Biochemist: The target is a bacterial virulence protein, with this sequence: MNSEHEIVLYQVDNTNICVSVYYKDETFWLSQKVMAELFDCSTDNISLHLKNIFHEEELDETATTEIFSVVQREGTRDVTRKVKCYNLDAIIAVGYRVNSKKATRFRRMHLKRK

The starting antibody Fv, numbered sequentially along each chain, is: VH: DVQLQESGPGLVKPSQSLSLTCSVTGYPVSFVYRDNWIRQFPGNKLEWMGYIALSGTRVYNPSLKNRVSITRDTSKNQFFLKLNSVTAEDTARYYCTRRVKRPLYWGQGTLVTVSA VL: DIVMTQSQKFMSTSVGDRVSITCKASQNINDKLAWYQQKPGQSPKLLIYSASTRETGVPDRFTGSGSGTDFTLTINNMKSEDLADYFCQQSDSFPYTFGAGTKLELK

This is the structural model for those sequences.
């Protein structure tokens, strides 16, 4: 089955954890961990905002969420793990809810492009 | 505030394509939104046709699969509906909406009659 | 597709009455239910979202209740400006679907 995406590896802090990113029509798909790094906040904070975004129906979870397969090395073998990732709509929505310096910078950049 | 206005031909012949434009004016208070088309048939039944999200993600009602296309021109602050191969059953009032959490912003609707 | 059933197409009422309009979903939609009011010649207007939360500017005589599959819009102290069509809509699953509507009429 063909997929219109690019895979980008991202190292999360002192680990070799990699996130497969689905890239289509100029949108990134990021995991919660990558969003936490992007906005300089905890993964728990990102998780809470996503929960509220979907509960409040700001976005449709199924239209903004995709599961990606990522190969990770565990010991001497490669293991495929599934990682839930979120598209640009979700990333922007989280960015407008997080209270941090990086999130404030993100919001300023987004507003200027309007 | 955001205001929406539908425009396009009010009469379309069977087997042709229906094309509508939604013009959006005003400054939105939210940066995350979905632009929808909803139609209302004679007898008041409402049908959600689909949306285009900020990211360009398109979601369509499966009942309209292969006939519906929703597109956007961000430079003009407009989005569009194209419905192919229309029949008399497509006669309805067509609304464009901008959903900001809820579909708070509705156009006035435009009547499209499909008739020979 | 999730079918939204409004079992009464018409309801007769009087000013001052309490009116309850029901909506049943063909499967669990949690609280992902909205109520719309539509007056003649106008676009639908959102009244209630998330089953029970009033949209800004909606009078408190409008209340929504229910979850899962059974939902109710209640209008306390009916006023003449409340004569309209009322629609429920689910947003739990694609495609979004509407009930067929309930028209409130004067007795």

Structural biologist: Every structure and binding outcome here comes from computation rather than measurement.

Biochemist: How do heavy-chain P28R and L54A together alter recognition of the target?

Structural biologist: Predicted recognition worsens, so we keep the starting design as the parent. Position 28, in CDR-H1, has no steady contact as proline or arginine. In CDR-H2, L54 rests against target I92, and alanine loses that contact, although heavy-chain T57 gains a hydrogen bond to target D89. Lost hydrophobic packing is a plausible cause, but the edits aren't separated.

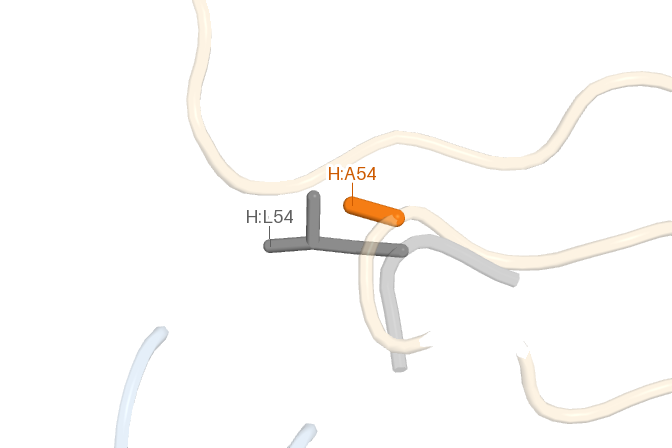
Heavy-chain L54A with the old binder laid onto the new pose, old side chain gray and new orange; target residues, blue in close-ups, are too distant to be drawn here. The close-ups each come from a single predicted structure, whose polar contacts are dashed; the text counts only contacts that most of the models share.

Biochemist: Would you say heavy-chain V32H with R99Y pushes affinity up or down?

Structural biologist: Sharply down, by prediction. In the parent, V32 nestles against target E58, L59, I92 and A93, while R99 in CDR-H3 forms a salt bridge with target E57. The new design can't be placed reliably, so I can't describe its contacts. Histidine might crowd valine's space, but either edit could be responsible.

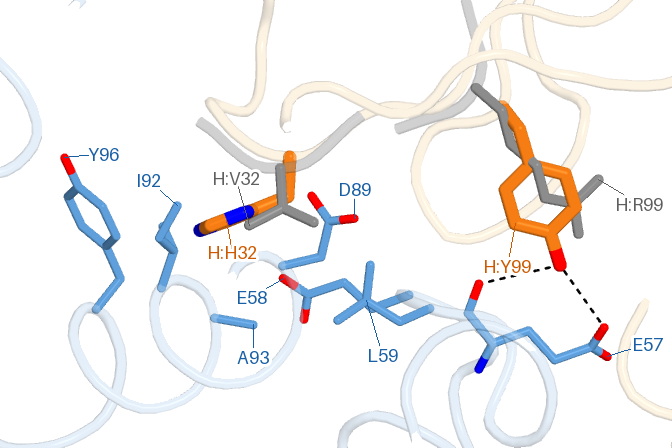
Heavy-chain V32H and R99Y, with target E57, E58, L59, D89, I92, A93 and Y96.

Biochemist: Can I order light-chain F94L without worrying about losing binding?

Structural biologist: Yes, binding is predicted to improve, and this becomes the parent. The CDR-L3 phenylalanine lies against target D60 and A63; leucine keeps only D60. Heavy-chain T57 also gains a hydrogen bond to target D89. Perhaps a smaller hydrophobic side chain lets the antibody settle more comfortably.

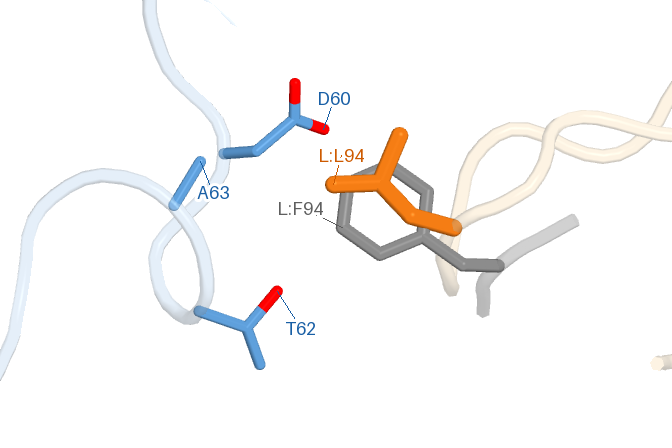
Light-chain F94L, with target D60, T62 and A63.

Biochemist: What does heavy-chain S55T do to recognition?

Structural biologist: It improves in the model, so the edit joins the parent. Both residues sit against target L88 and D89 and hydrogen-bond to D89, including a backbone bond. Those unchanged contacts don't explain the gain, though threonine's extra methyl might steady CDR-H2.

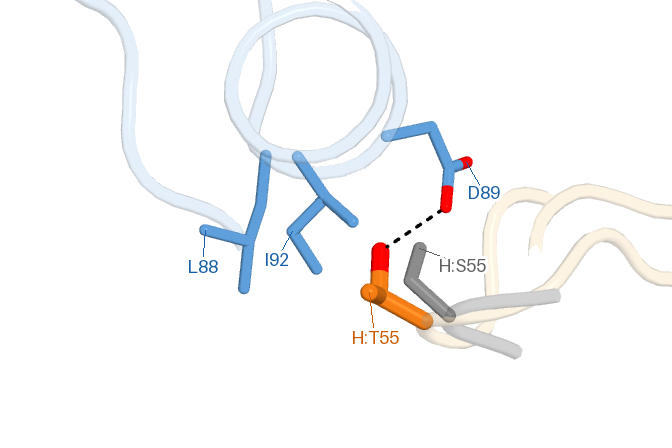
Heavy-chain S55T, with target L88, D89 and I92.

Biochemist: Which way does light-chain Y96R move affinity?

Structural biologist: Far down, in the prediction. The CDR-L3 tyrosine both hydrogen-bonds to target D60 and packs against it. Arginine forms a salt bridge instead, and light-chain L94 loses its hold on D60. New hydrogen bonds elsewhere, to target D89 and the backbone of target F54, don't compensate. I infer that the ring's fit matters more than another positive charge beside an aspartate already paired with heavy-chain R34.

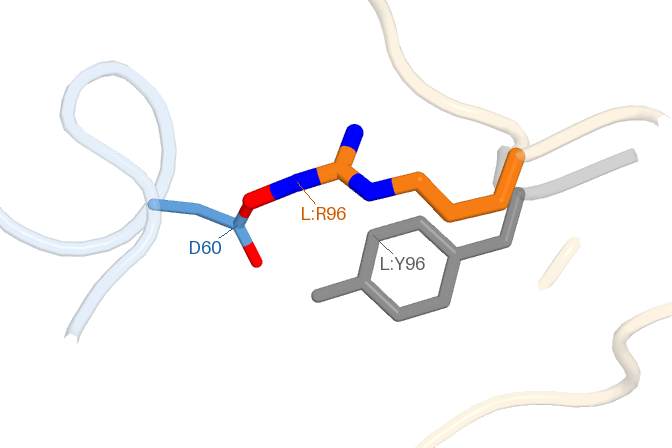
Light-chain Y96R, with target D60.

Biochemist: Can I order heavy-chain F31L with light-chain S50I and keep binding?

Structural biologist: No, predicted binding drops. Leucine meets target Y96 and L111 just as phenylalanine does, and position 50 in CDR-L2 only grazes target E57 either way. The contacts reveal neither the reason nor which edit is responsible.

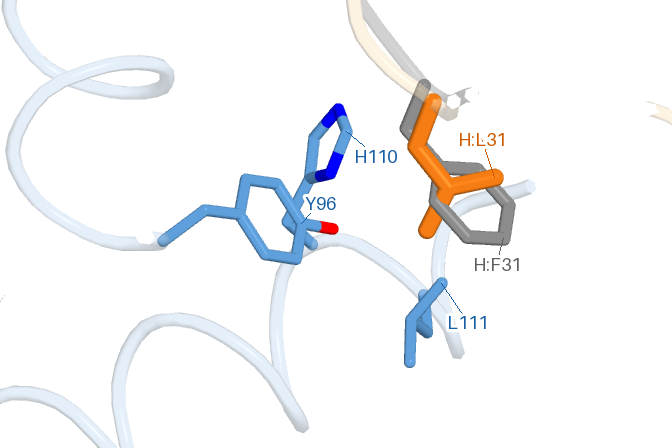
Heavy-chain F31L, with target Y96, H110 and L111.

Biochemist: How does heavy-chain R34G change recognition?

Structural biologist: Predicted recognition is far worse. This CDR-H1 arginine grips a target loop, hydrogen-bonding to the backbone of E57 and E58, leaning on L59 and forming a salt bridge with D60. Glycine does none of that. The salt bridge from heavy-chain R99 to target E57 also goes, as does a hydrogen bond from heavy-chain T57 to target N87, suggesting that R34 anchors the wider interface.

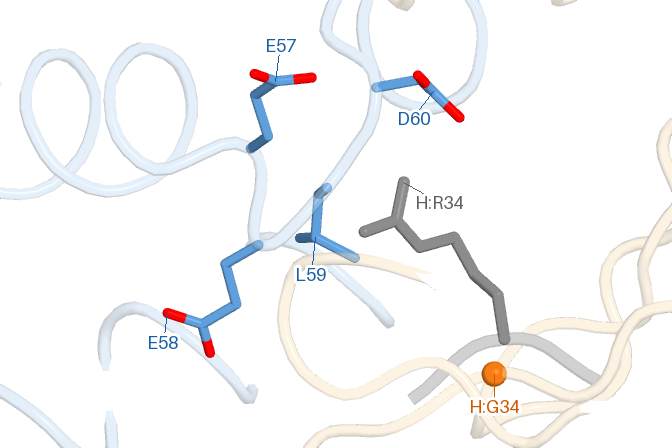
Heavy-chain R34G, with target E57, E58, L59 and D60.

Biochemist: What's your view on light-chain S91G: affinity up or down?

Structural biologist: Down, as modelled. The CDR-L3 serine hydrogen-bonds to target E57, whereas glycine merely brushes E57 and D60. Losing the hydroxyl is the likely cost, though added flexibility could contribute.

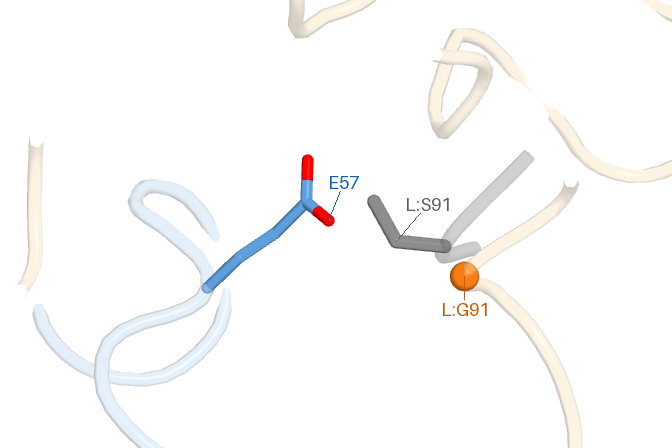
Light-chain S91G, with target E57.

Biochemist: Could I order heavy-chain R34K without giving up binding?

Structural biologist: No, binding is expected to fall. Lysine keeps the salt bridge with target D60 and the bond to the E57 backbone, but loses the E58 bond and L59 packing. Heavy-chain L54 and T57 gain contacts with target D89, and T57 with A63, without making up the difference. Charge alone seems insufficient: arginine's broad guanidinium group can serve more partners at once.

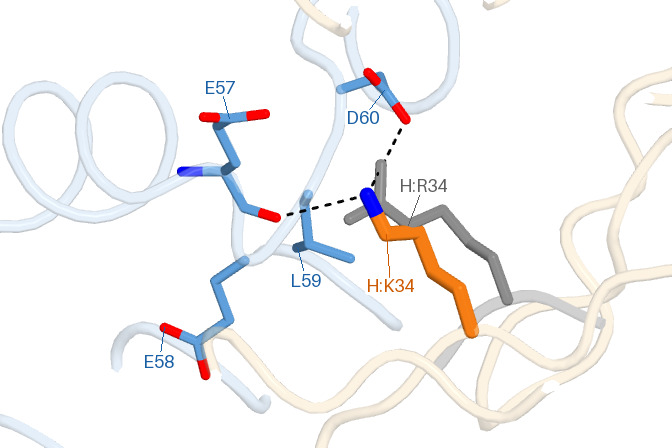
Heavy-chain R34K, with target E57, E58, L59 and D60.

Biochemist: How is recognition affected by heavy-chain R99I?

Structural biologist: It's about the same in the prediction, so the parent stays. The salt bridge to target E57 disappears, and isoleucine finds no steady partner. Heavy-chain R34 also slips off target L59, but heavy-chain K101 now rests on E57 and heavy-chain L54 gains a backbone hydrogen bond to target D89. This salt bridge appears dispensable, perhaps because other residues compensate.

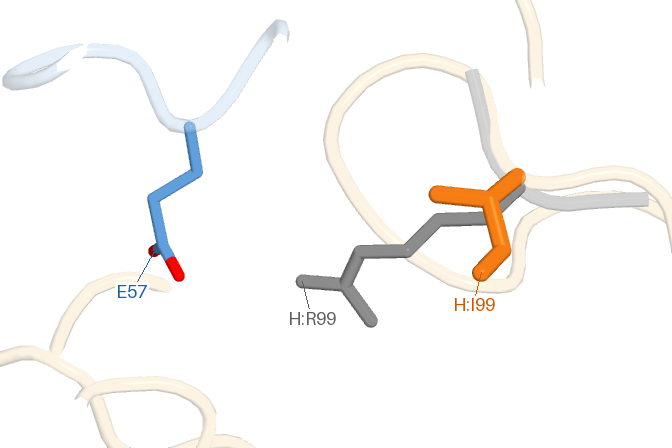
Heavy-chain R99I, with target E57.

Biochemist: Do heavy-chain F31M and Y33D raise or lower affinity?

Structural biologist: They lower predicted affinity greatly. Position 31 trades target Y96 and L111 for I92, while heavy-chain L54 loses its contact with I92. Y33 only skims target K114, and aspartate has no lasting contact. Disrupted packing along the target helix may be the cause, but I can't assign it to either edit.

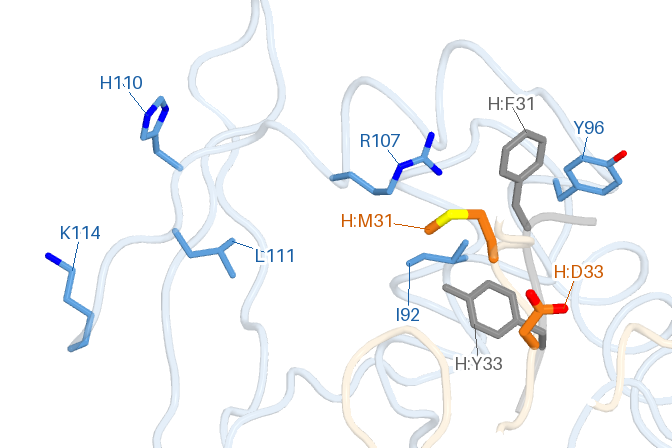
Heavy-chain F31M and Y33D, with target I92, Y96, R107, H110, L111 and K114.

Biochemist: Can I order heavy-chain R34H with light-chain L94R and expect binding to hold?

Structural biologist: No, predicted binding falls steeply. The parent's R34 holds the target loop from E57 to D60, and L94 rests on D60; with both replaced, no trustworthy arrangement emerges. Histidine is shorter than arginine and mostly neutral, so the loss fits the other R34 replacements, but L94R may contribute too.

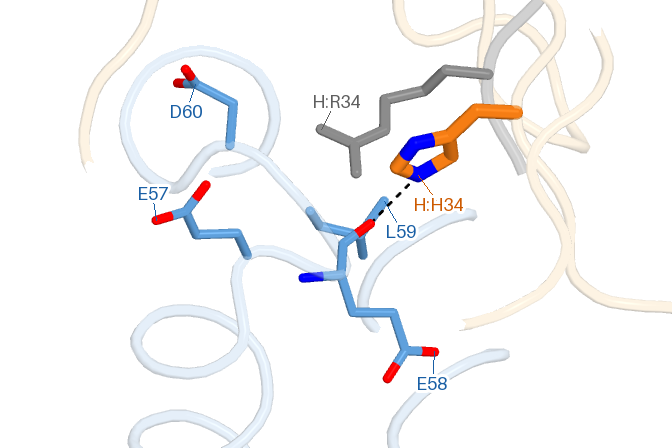
Heavy-chain R34H, with target E57, E58, L59 and D60.

Biochemist: What happens to recognition with light-chain S91A?

Structural biologist: It worsens in the model. The hydrogen bond to target E57 becomes a glancing touch, and heavy-chain F31 loses target L111. Since alanine and glycine both fall short, the missing hydroxyl is a better explanation than flexibility.

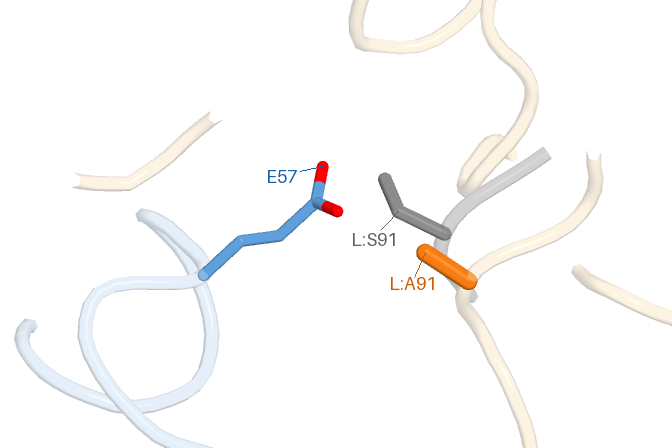
Light-chain S91A, with target E57.

Biochemist: Where do heavy-chain F31P and L54F take affinity?

Structural biologist: Up, by prediction, making this the new parent. Proline keeps target Y96 but gives up L111. Phenylalanine at 54 covers target D89 as well as I92, where leucine packs only against I92. Heavy-chain T55 loses its backbone bond to D89, and heavy-chain T57 its bond to target N87. Broader packing or a stiffer CDR-H1 might outweigh those losses, but neither edit is tested alone.

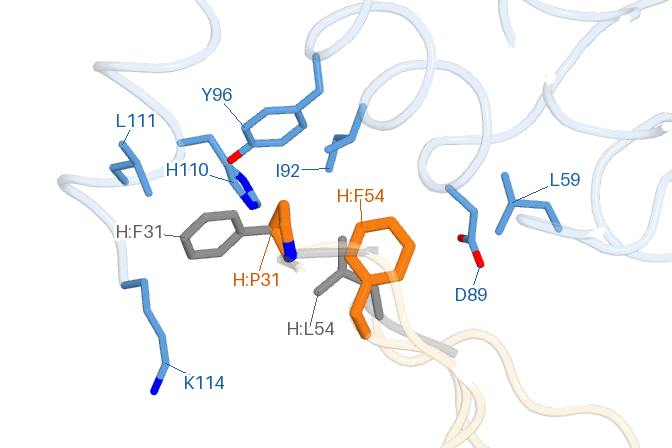
Heavy-chain F31P and L54F, with target L59, D89, I92, Y96, H110, L111 and K114.

Biochemist: Can I order light-chain L94G without a loss of binding?

Structural biologist: No, computed binding drops. Leucine presses against target D60, while glycine hardly reaches D60 or T62. Heavy-chain R34 also loses its salt bridge to D60 and its bond to the target E58 backbone. With leucine ahead of both phenylalanine and glycine, moderate bulk here seems to support that network.

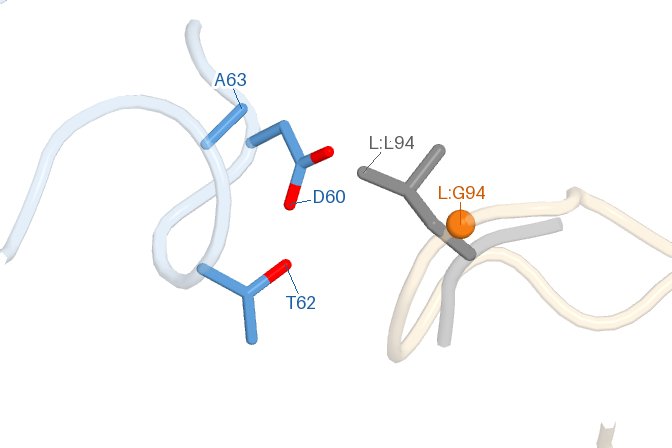
Light-chain L94G, with target D60, T62 and A63.

Biochemist: Which design comes out best overall?

Structural biologist: The one carrying heavy-chain F31P, L54F and S55T with light-chain F94L. It is predicted to bind far better than the start, with a confidently modelled interface.

Its sequence is: VH: DVQLQESGPGLVKPSQSLSLTCSVTGYPVSPVYRDNWIRQFPGNKLEWMGYIAFTGTRVYNPSLKNRVSITRDTSKNQFFLKLNSVTAEDTARYYCTRRVKRPLYWGQGTLVTVSA VL: DIVMTQSQKFMSTSVGDRVSITCKASQNINDKLAWYQQKPGQSPKLLIYSASTRETGVPDRFTGSGSGTDFTLTINNMKSEDLADYFCQQSDSLPYTFGAGTKLELK

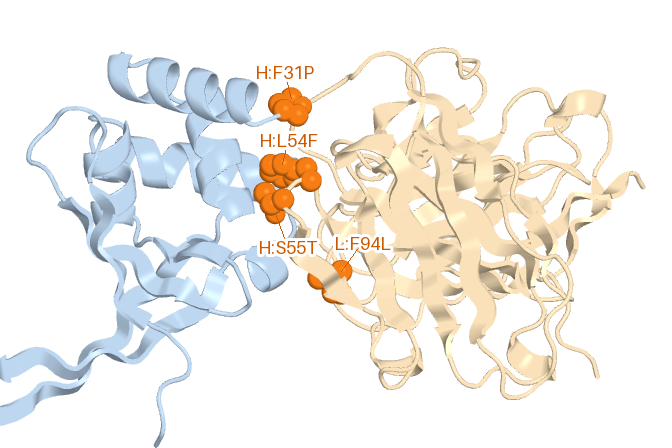
The whole final complex, target pale blue and antibody pale orange, with side chains that differ from the start as orange spheres.

Biochemist: So what does this target want from a binder?

Structural biologist: The predictions favor a close hold on its acidic loop, E57 to D60. That means arginine at heavy-chain 34, serine's hydroxyl at light-chain 91, tyrosine at light-chain 96 and a medium-sized hydrophobic side chain at light-chain 94. Heavy-chain Y51 also hydrogen-bonds to D60, though it is never varied. The salt bridge from heavy-chain R99 looks optional.

Along the target helix from L88 to Y96, they favor threonine at heavy-chain 55, bonding to D89. The best design adds nonpolar packing from heavy-chain P31, V32 and F54, although their individual contributions remain unresolved.

They argue against replacing heavy-chain R34, even with lysine, removing the hydroxyl at light-chain 91, or shrinking light-chain 94 to glycine. They also disfavor trading light-chain Y96 for arginine: on this acidic surface, fit and well-placed hydrogen bonds appear to count for more than extra positive charge.